A nanobody against an mRNA interferase from Syntrophomonadaceae

The most distinctive feature of this site is an isoleucine on a helix of the target, an mRNA interferase from Syntrophomonadaceae. It is a greasy side chain that several parts of the nanobody press against at once, with exposed backbone close by and charged residues farther out. All structures here are computed, and every effect on binding comes from a prediction model, not from a laboratory measurement. Residues are numbered sequentially along each chain, not by an antibody scheme.

Target sequence: MVINQGDIYWYTFPTPEGSQPMGRRPVVVVQNNICNQSRVNTVIICPLTTNLRLAIAPGNILLETGEANIPKQSVINVSQVQSIDKSSLGEYIGSLSMARIYELIKGLQMWLIPKEPVKE

Starting nanobody, the first reference: EVQLLESGGGLVQPGGSLRLSCAASGRTSGIYRMGWFRQAPGKGREFVATINRSGDITYYGDSVKGRFTISRDNSKNTAYLQMNSLRAEDTAVYYCAAAAAVRDSSGNYEEKLYWGQGTQVTVSS

Backbone model:
């Protein structure tokens, strides 16, 4: 199985604890291709949702209908980034363009770049 | 706190145009994304458009793409929604939303979503 950054797969989330995603959802591979081609058995993903209310949330990306074979507008929910086993990826759906991959990584960086609370 | 005040709603004929404004006040320096949502009677809140702080990334719901344009004026902390080629199905209360990084009452940084009170748009002969 060849996994590339920006690929979208079906994935079934296990029963969650807390606020983690659940059910069968598309997920996008955010891990770069050097890491994807390594001997590491895991892959870093973000889930997609059709709940477009999340389009305004920090760092989230809106995918258009038909983009990467996605049948409806969907939001990549970057705050729910997580690591899963490569073997748990289901059916391939499609792949993001390079421009969209860069937009996705920029959105993830909103959550990851160090920021400190403002002291008063 | 961030306060959002929508304006520009009203009654308009099919095929017409309308421009909504959303003025943000209060601690506006933390706002990094603004947008519009709408709610028609008996329906859930529907995504319309968003725009980031720099204005270079805009997203639109499929039902409005090509007809509506979101923009912003950072000097006035105001977002705009230009609505062209209006249809009866565009009739709804339009809500402004802002995503911001703000401090809570304990001084801790948090991400928060603010909503305006809404402005009515009615498209009717």
């Amino acid at each position: 199985m060849v996994i590339n950054q920006g690929d979208i797969y079906w994935y079934t989330f296990p029963t969650p604890e807390g606020s983690q995603p659940m059910g069968r959802r598309p997920v996008v591979v955010v891990q770069n291709n050097i890491c994807n081609q390594s001997r590491v058995n895991t892959v870093i993903i973000c889930p997609l949702t059709t709940n477009l209310r999340l389009a305004i949330a920090p760092g989230n990306i809106l995918l258009e209908t038909g983009e990467a074979n996605i049948p409806k507008q969907s939001v990549i929910n970057v705050s729910q980034v997580q690591s899963i086993d490569k073997s748990s990826l289901g059916e391939y759906i499609g792949s993001l363009s390079m421009a969209r991959i860069y937009e996705l990584i920029k959105g993830l960086q909103m959550w990851l770049i160090p920021k400190e609370p403002v002291k008063e | 706190e961030v306060q959002l005040l929508e304006s520009g709603g009203g009654l308009v004929q099919p095929g017409g145009s309308l421009r909504l404004s959303c003025a943000a006040s209060g601690r506006t320096s933390g706002i990094y994304r603004m947008g519009w949502f709408r709610q028609a009677p008996g329906k859930g809140r529907e995504f319309v458009a968003t725009i980031n702080r720099s204005g270079d990334i805009t997203y639109y719901g499929d039902s409005v793409k090509g007809r509506f344009t979101i923009s912003r004026d950072n000097s006035k902390n105001t977002a705009y929604l230009q609505m062209n080629s209006l249809r009866a199905e565009d009739t709804a209360v339009y809500y402004c939303a802002a995503a911001a990084a703000v401090r809570d009452s304990s001084g801790n940084y948090e991400e928060k979503l603010y909503w305006g009170q809404g402005t009515q748009v009615t498209v009717s002969s």

The isoleucine is target I56. In the starting model, binder R33 (CDR1), F37 (framework), T50 (CDR2) and L113 (CDR3) all packed against it. R33 also hydrogen-bonded to the backbone of target A55, A57 and N60. Binder Y59 (CDR2) lay on target I61 and L62 and hydrogen-bonded to E103. At the edge, binder K65 paired with target E64, and binder R27 with target E120.

The first mutant was G107Y, in CDR3, and its predicted binding was greatly reduced. G107 had made only slight contact with target V118, and the model found no reliable placement for the tyrosine. Glycine has no side chain, so the added bulk may have been hard to accommodate there. The starting design remained the reference.

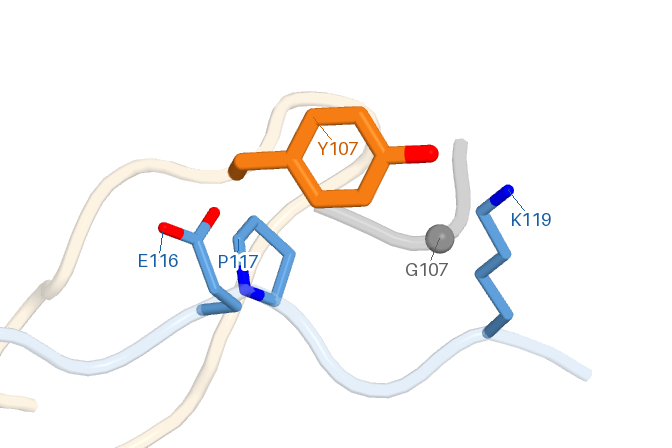
G107Y laid onto the earlier design's pose, with the old side chain gray, the new one orange and target residues E116, P117 and K119 blue. Here and below, any dashes link polar atoms that lie close in one sampled model; the text counts only contacts that most of the models share.

R27S+Y59M changed CDR1 and CDR2 together, and was far inferior to the reference by the score. R27 had formed a salt bridge with target E120, which serine cannot do. Y59 had combined packing on I61 and L62 with a hydrogen bond to E103, and methionine has no polar group to replace that bond. Neither new side chain was placed with confidence, and the pair cannot show which swap did more harm. The reference stood.

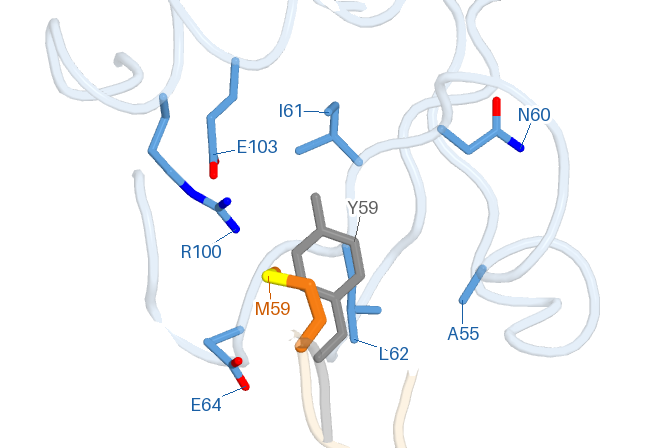
Y59M, with target residues A55, N60, I61, L62, E64, R100 and E103.

R33D, in CDR1, was predicted to destabilize the complex severely. The arginine had reached the backbone of target A55, A57 and N60 while packing on I56. Aspartate is shorter and carries the opposite charge, so it probably could not take over both roles, though its own position was not modelled reliably. The reference was kept.

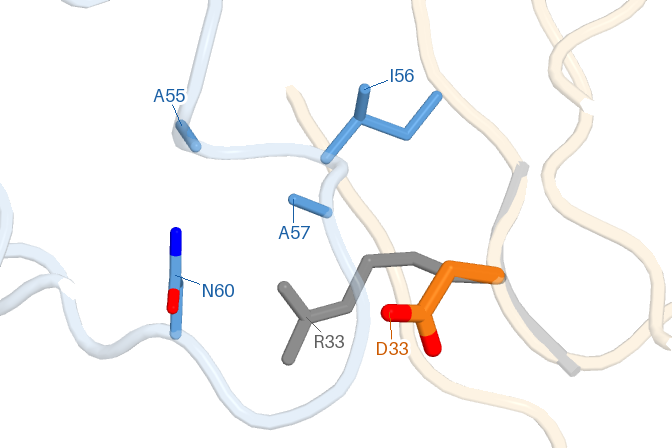
R33D laid onto the earlier design's pose, with target residues A55, I56, A57 and N60.

Y59F removed a single hydroxyl group from CDR2, and predicted binding was again greatly reduced. Phenylalanine keeps the aromatic ring but cannot make the tyrosine's hydrogen bond to target E103, which is the likeliest reason for the loss. Since the model gave no dependable view of F59, whether the packing on I61 and L62 survived is unknown. The reference did not change.

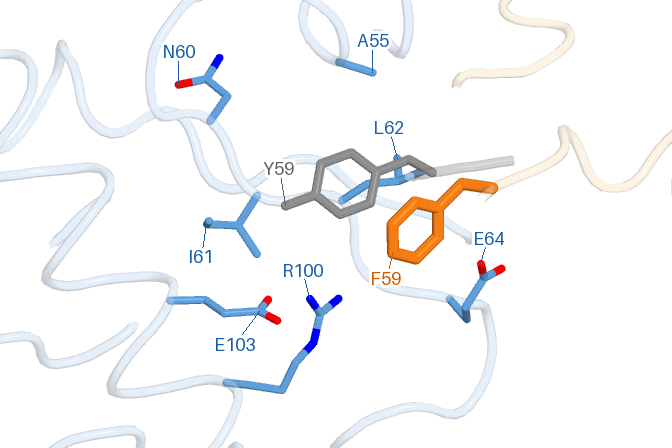
Y59F, with target residues A55, N60, I61, L62, E64, R100 and E103.

S54D+L113I paired a CDR2 swap with a CDR3 swap, and was superior to the reference by the score. Position 54 had no steady contact with the target before or after. At 113, isoleucine packed on target I56 just as leucine had, and binder A99 now touched I56 too. The contacts do not settle which swap helped, or why. This double mutant became the reference.

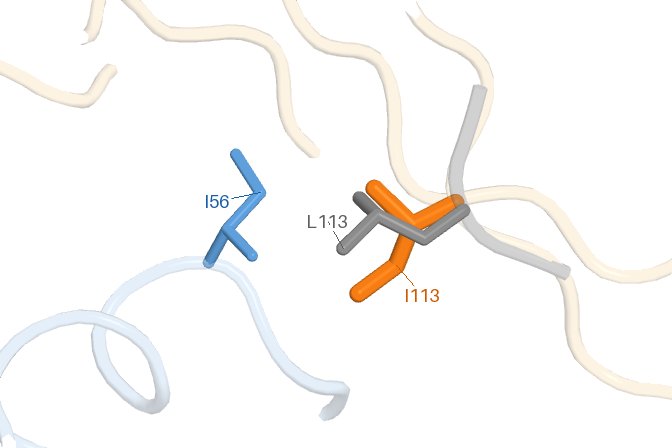
L113I, with target residue I56.

A99Y, in CDR3, improved predicted binding further. The small alanine had touched only target I56, whereas the tyrosine packed on I56, A57 and P58. Contacts from binder T50 to I56 and from binder E111 to P58 were lost. The wider apolar cover offered by the large aromatic side chain may have outweighed them. A99Y was carried forward as the reference.

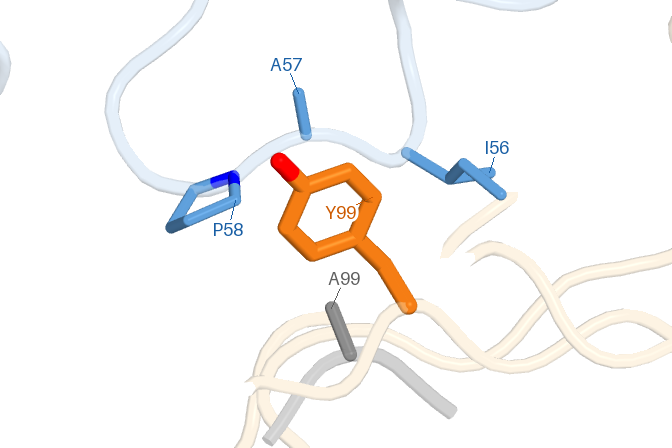
A99Y, with target residues I56, A57 and P58.

R33I returned to the CDR1 arginine, and the result was far inferior by the score. Isoleucine still packed on target I56, but the hydrogen bonds to the backbone of A55, A57 and N60 were gone. New contacts from binder T50 to I56 and from binder R103 to P117 did not make up the difference. An apolar side chain cannot form those hydrogen bonds, which probably explains the drop. The reference stayed in place.

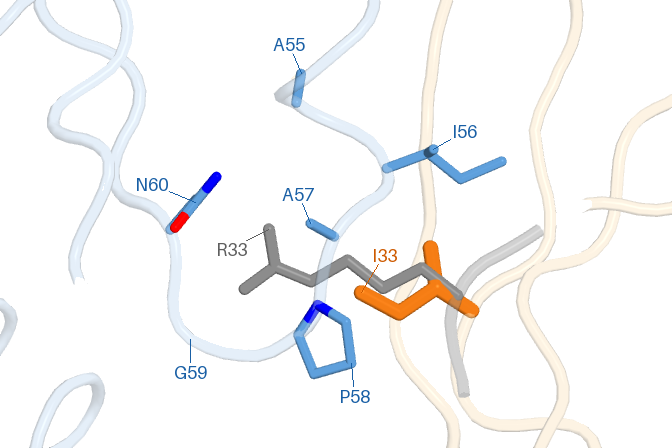
R33I, with target residues A55, I56, A57, P58, G59 and N60.

R33G emptied the same position, and predicted binding was reduced, plainly but less drastically than with isoleucine. Glycine scarcely met target I56 and made none of the arginine's hydrogen bonds. Binder Y59 exchanged its bond to E103 for one to the backbone of N60. Losing the arginine's polar contacts again fits the decline, but the contacts do not explain why glycine fared better than isoleucine. The reference was unchanged.

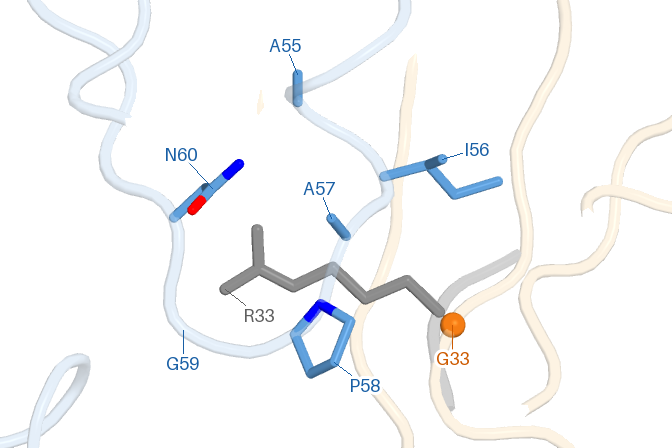
R33G, with target residues A55, I56, A57, P58, G59 and N60.

Y59W put a larger aromatic residue in CDR2, and was predicted to destabilize the complex strongly. Tyrosine had packed on target I61 and L62 and bonded to E103. Tryptophan is aromatic too, but it is bulkier and lacks the hydroxyl, and either difference could be to blame. No trustworthy position emerged for it. The reference held.

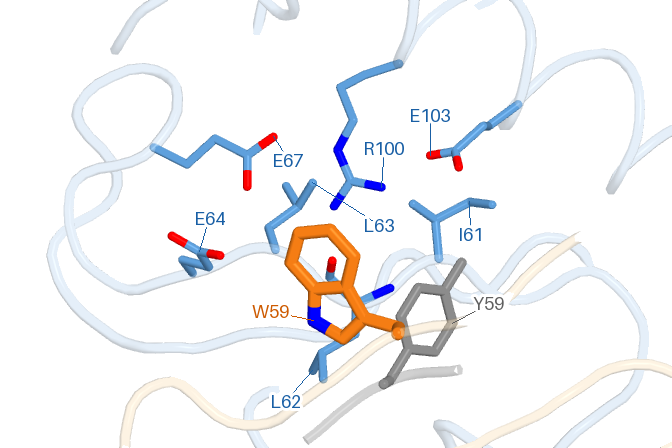
Y59W, with target residues I61, L62, L63, E64, E67, R100 and E103.

I113Y, in CDR3, left predicted binding essentially unchanged. The tyrosine kept the packing on target I56 and added a hydrogen bond to the backbone of R53. Binder T50 also regained I56, and binder E111 packed on target W111. Why these extra contacts brought no gain is not evident from the model. The reference kept its isoleucine.

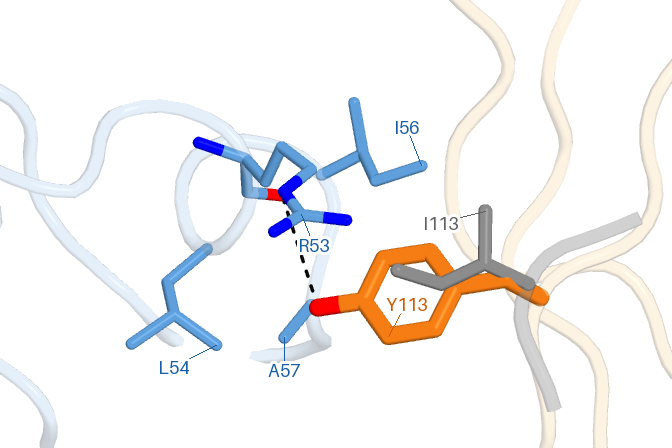
I113Y, with target residues R53, L54, I56 and A57.

E111L, also in CDR3, was superior to the reference by the score. The glutamate had made only marginal contact with target W111, while the leucine packed firmly on it, and binder T50 again met I56. An apolar side chain is likely a better match than a charged one for the tryptophan's broad aromatic surface. E111L became the reference.

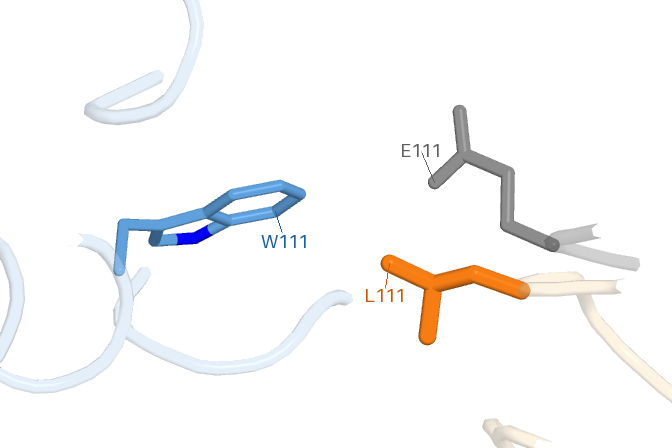
E111L, with target residue W111.

R33M+I57W altered CDR1 and CDR2, and predicted binding was greatly reduced. M33 packed on target A57 and P58 but lost the arginine's backbone hydrogen bonds and its contact with I56. W57 gained broad packing on G59, I61, K106, G107 and M110, where I57 had only grazed E103. Meanwhile, binder Y59 lost its bond to E103 and binder Y60 its backbone hydrogen bond to Q73. The lost polar contacts may have mattered more than the new packing, but the two swaps cannot be separated. The reference remained.

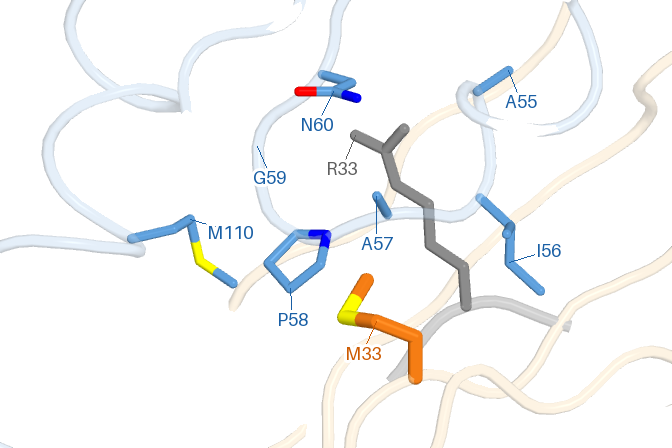
R33M, with target residues A55, I56, A57, P58, G59, N60 and M110.

Y59D+R103G changed CDR2 and CDR3, and was far inferior by the score. Aspartate replaced the aromatic ring over target I61 and L62 with a negative charge, near the acidic E103 that tyrosine had bonded to. That is an unfavorable exchange on chemical grounds. R103 had made only light contact with P117, V118, K119 and E120. Neither replacement was confidently placed, and the blame cannot be divided. The reference was retained.

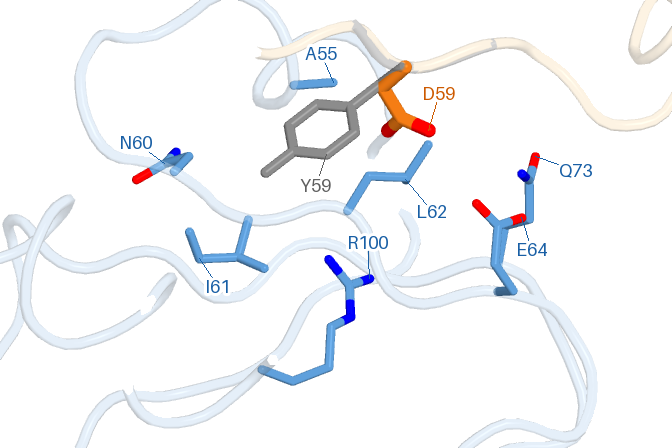
Y59D laid onto the earlier design's pose, with target residues A55, N60, I61, L62, E64, Q73 and R100.

Y59H was likewise predicted to destabilize the complex severely. Histidine still packed on target I61 and L62, but the hydrogen bond to E103 disappeared, as did binder T50's contact with I56. Packing alone therefore seems not to be enough at this position. The reference was not replaced.

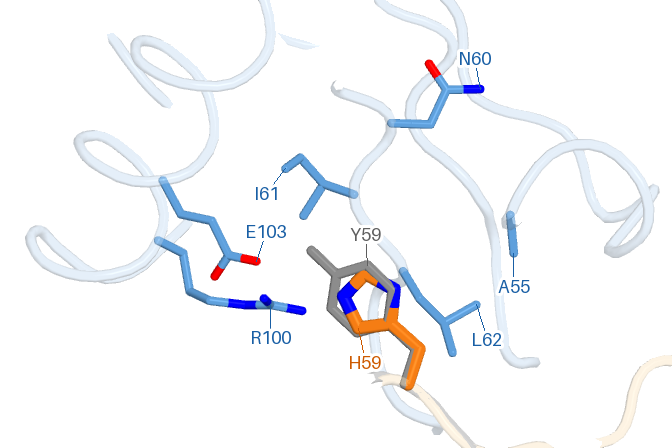
Y59H, with target residues A55, N60, I61, L62, R100 and E103.

D56S, in CDR2, made no real difference to predicted binding. The aspartate had formed a salt bridge with target K106, and the serine made no steady contact. The model apparently gives that charge pair little weight, perhaps because it contributes little overall. The reference kept D56.

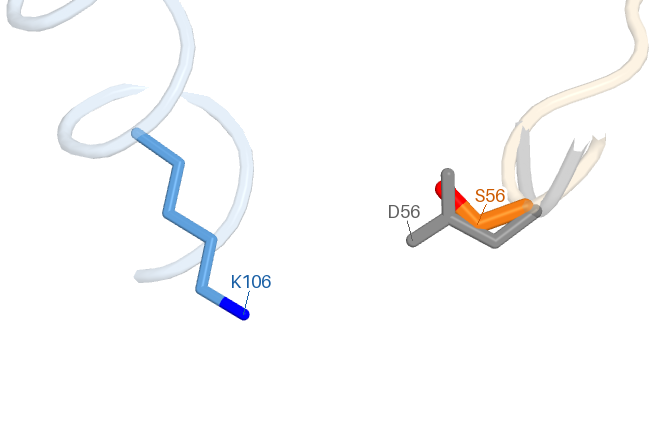
D56S, with target residue K106.

The best design overall was thus the E111L mutant, which carries S54D, A99Y, E111L and L113I relative to the start. Its predicted binding was far better than that of the starting nanobody.

Final nanobody: EVQLLESGGGLVQPGGSLRLSCAASGRTSGIYRMGWFRQAPGKGREFVATINRDGDITYYGDSVKGRFTISRDNSKNTAYLQMNSLRAEDTAVYYCAAYAAVRDSSGNYELKIYWGQGTQVTVSS

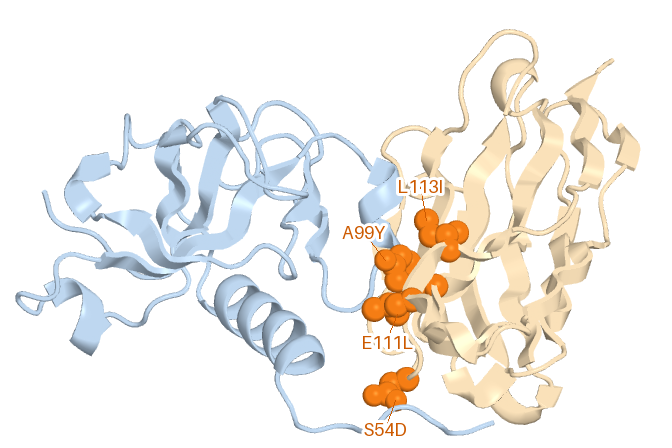
The whole final complex, with the target pale blue, the binder pale orange and the side chains that differ from the start as orange spheres.

The predictions favor a binder that covers target I56 and its neighbors with apolar and aromatic side chains while meeting the polar groups around them. At binder position 99, a large aromatic residue that reaches I56, A57 and P58 was preferred to alanine. At 113, isoleucine and tyrosine scored alike, so the site seems to tolerate different side chains that pack on I56; the benefit of isoleucine over leucine is uncertain because it arrived with S54D. At 111, facing target W111, an apolar leucine was preferred to glutamate.

Two binder positions look demanding. Position 59 favors tyrosine, which joins packing on I61 and L62 to a hydrogen bond with E103; phenylalanine, tryptophan and histidine each fared far worse, as did methionine and aspartate in paired mutants. Position 33 favors arginine, which is long enough to pack on I56 and polar enough to bond to the backbone of A55, A57 and N60. Aspartate, isoleucine and glycine were all inferior there, as was methionine alongside I57W. It also seems wise to avoid bulk at G107, though only tyrosine was tried. The salt bridge from D56 to K106 appears dispensable. The contacts of binder Y60, D62 and K65 with target E64, T65 and Q73 persisted into the final model, but no swap tested them directly, so their importance remains open.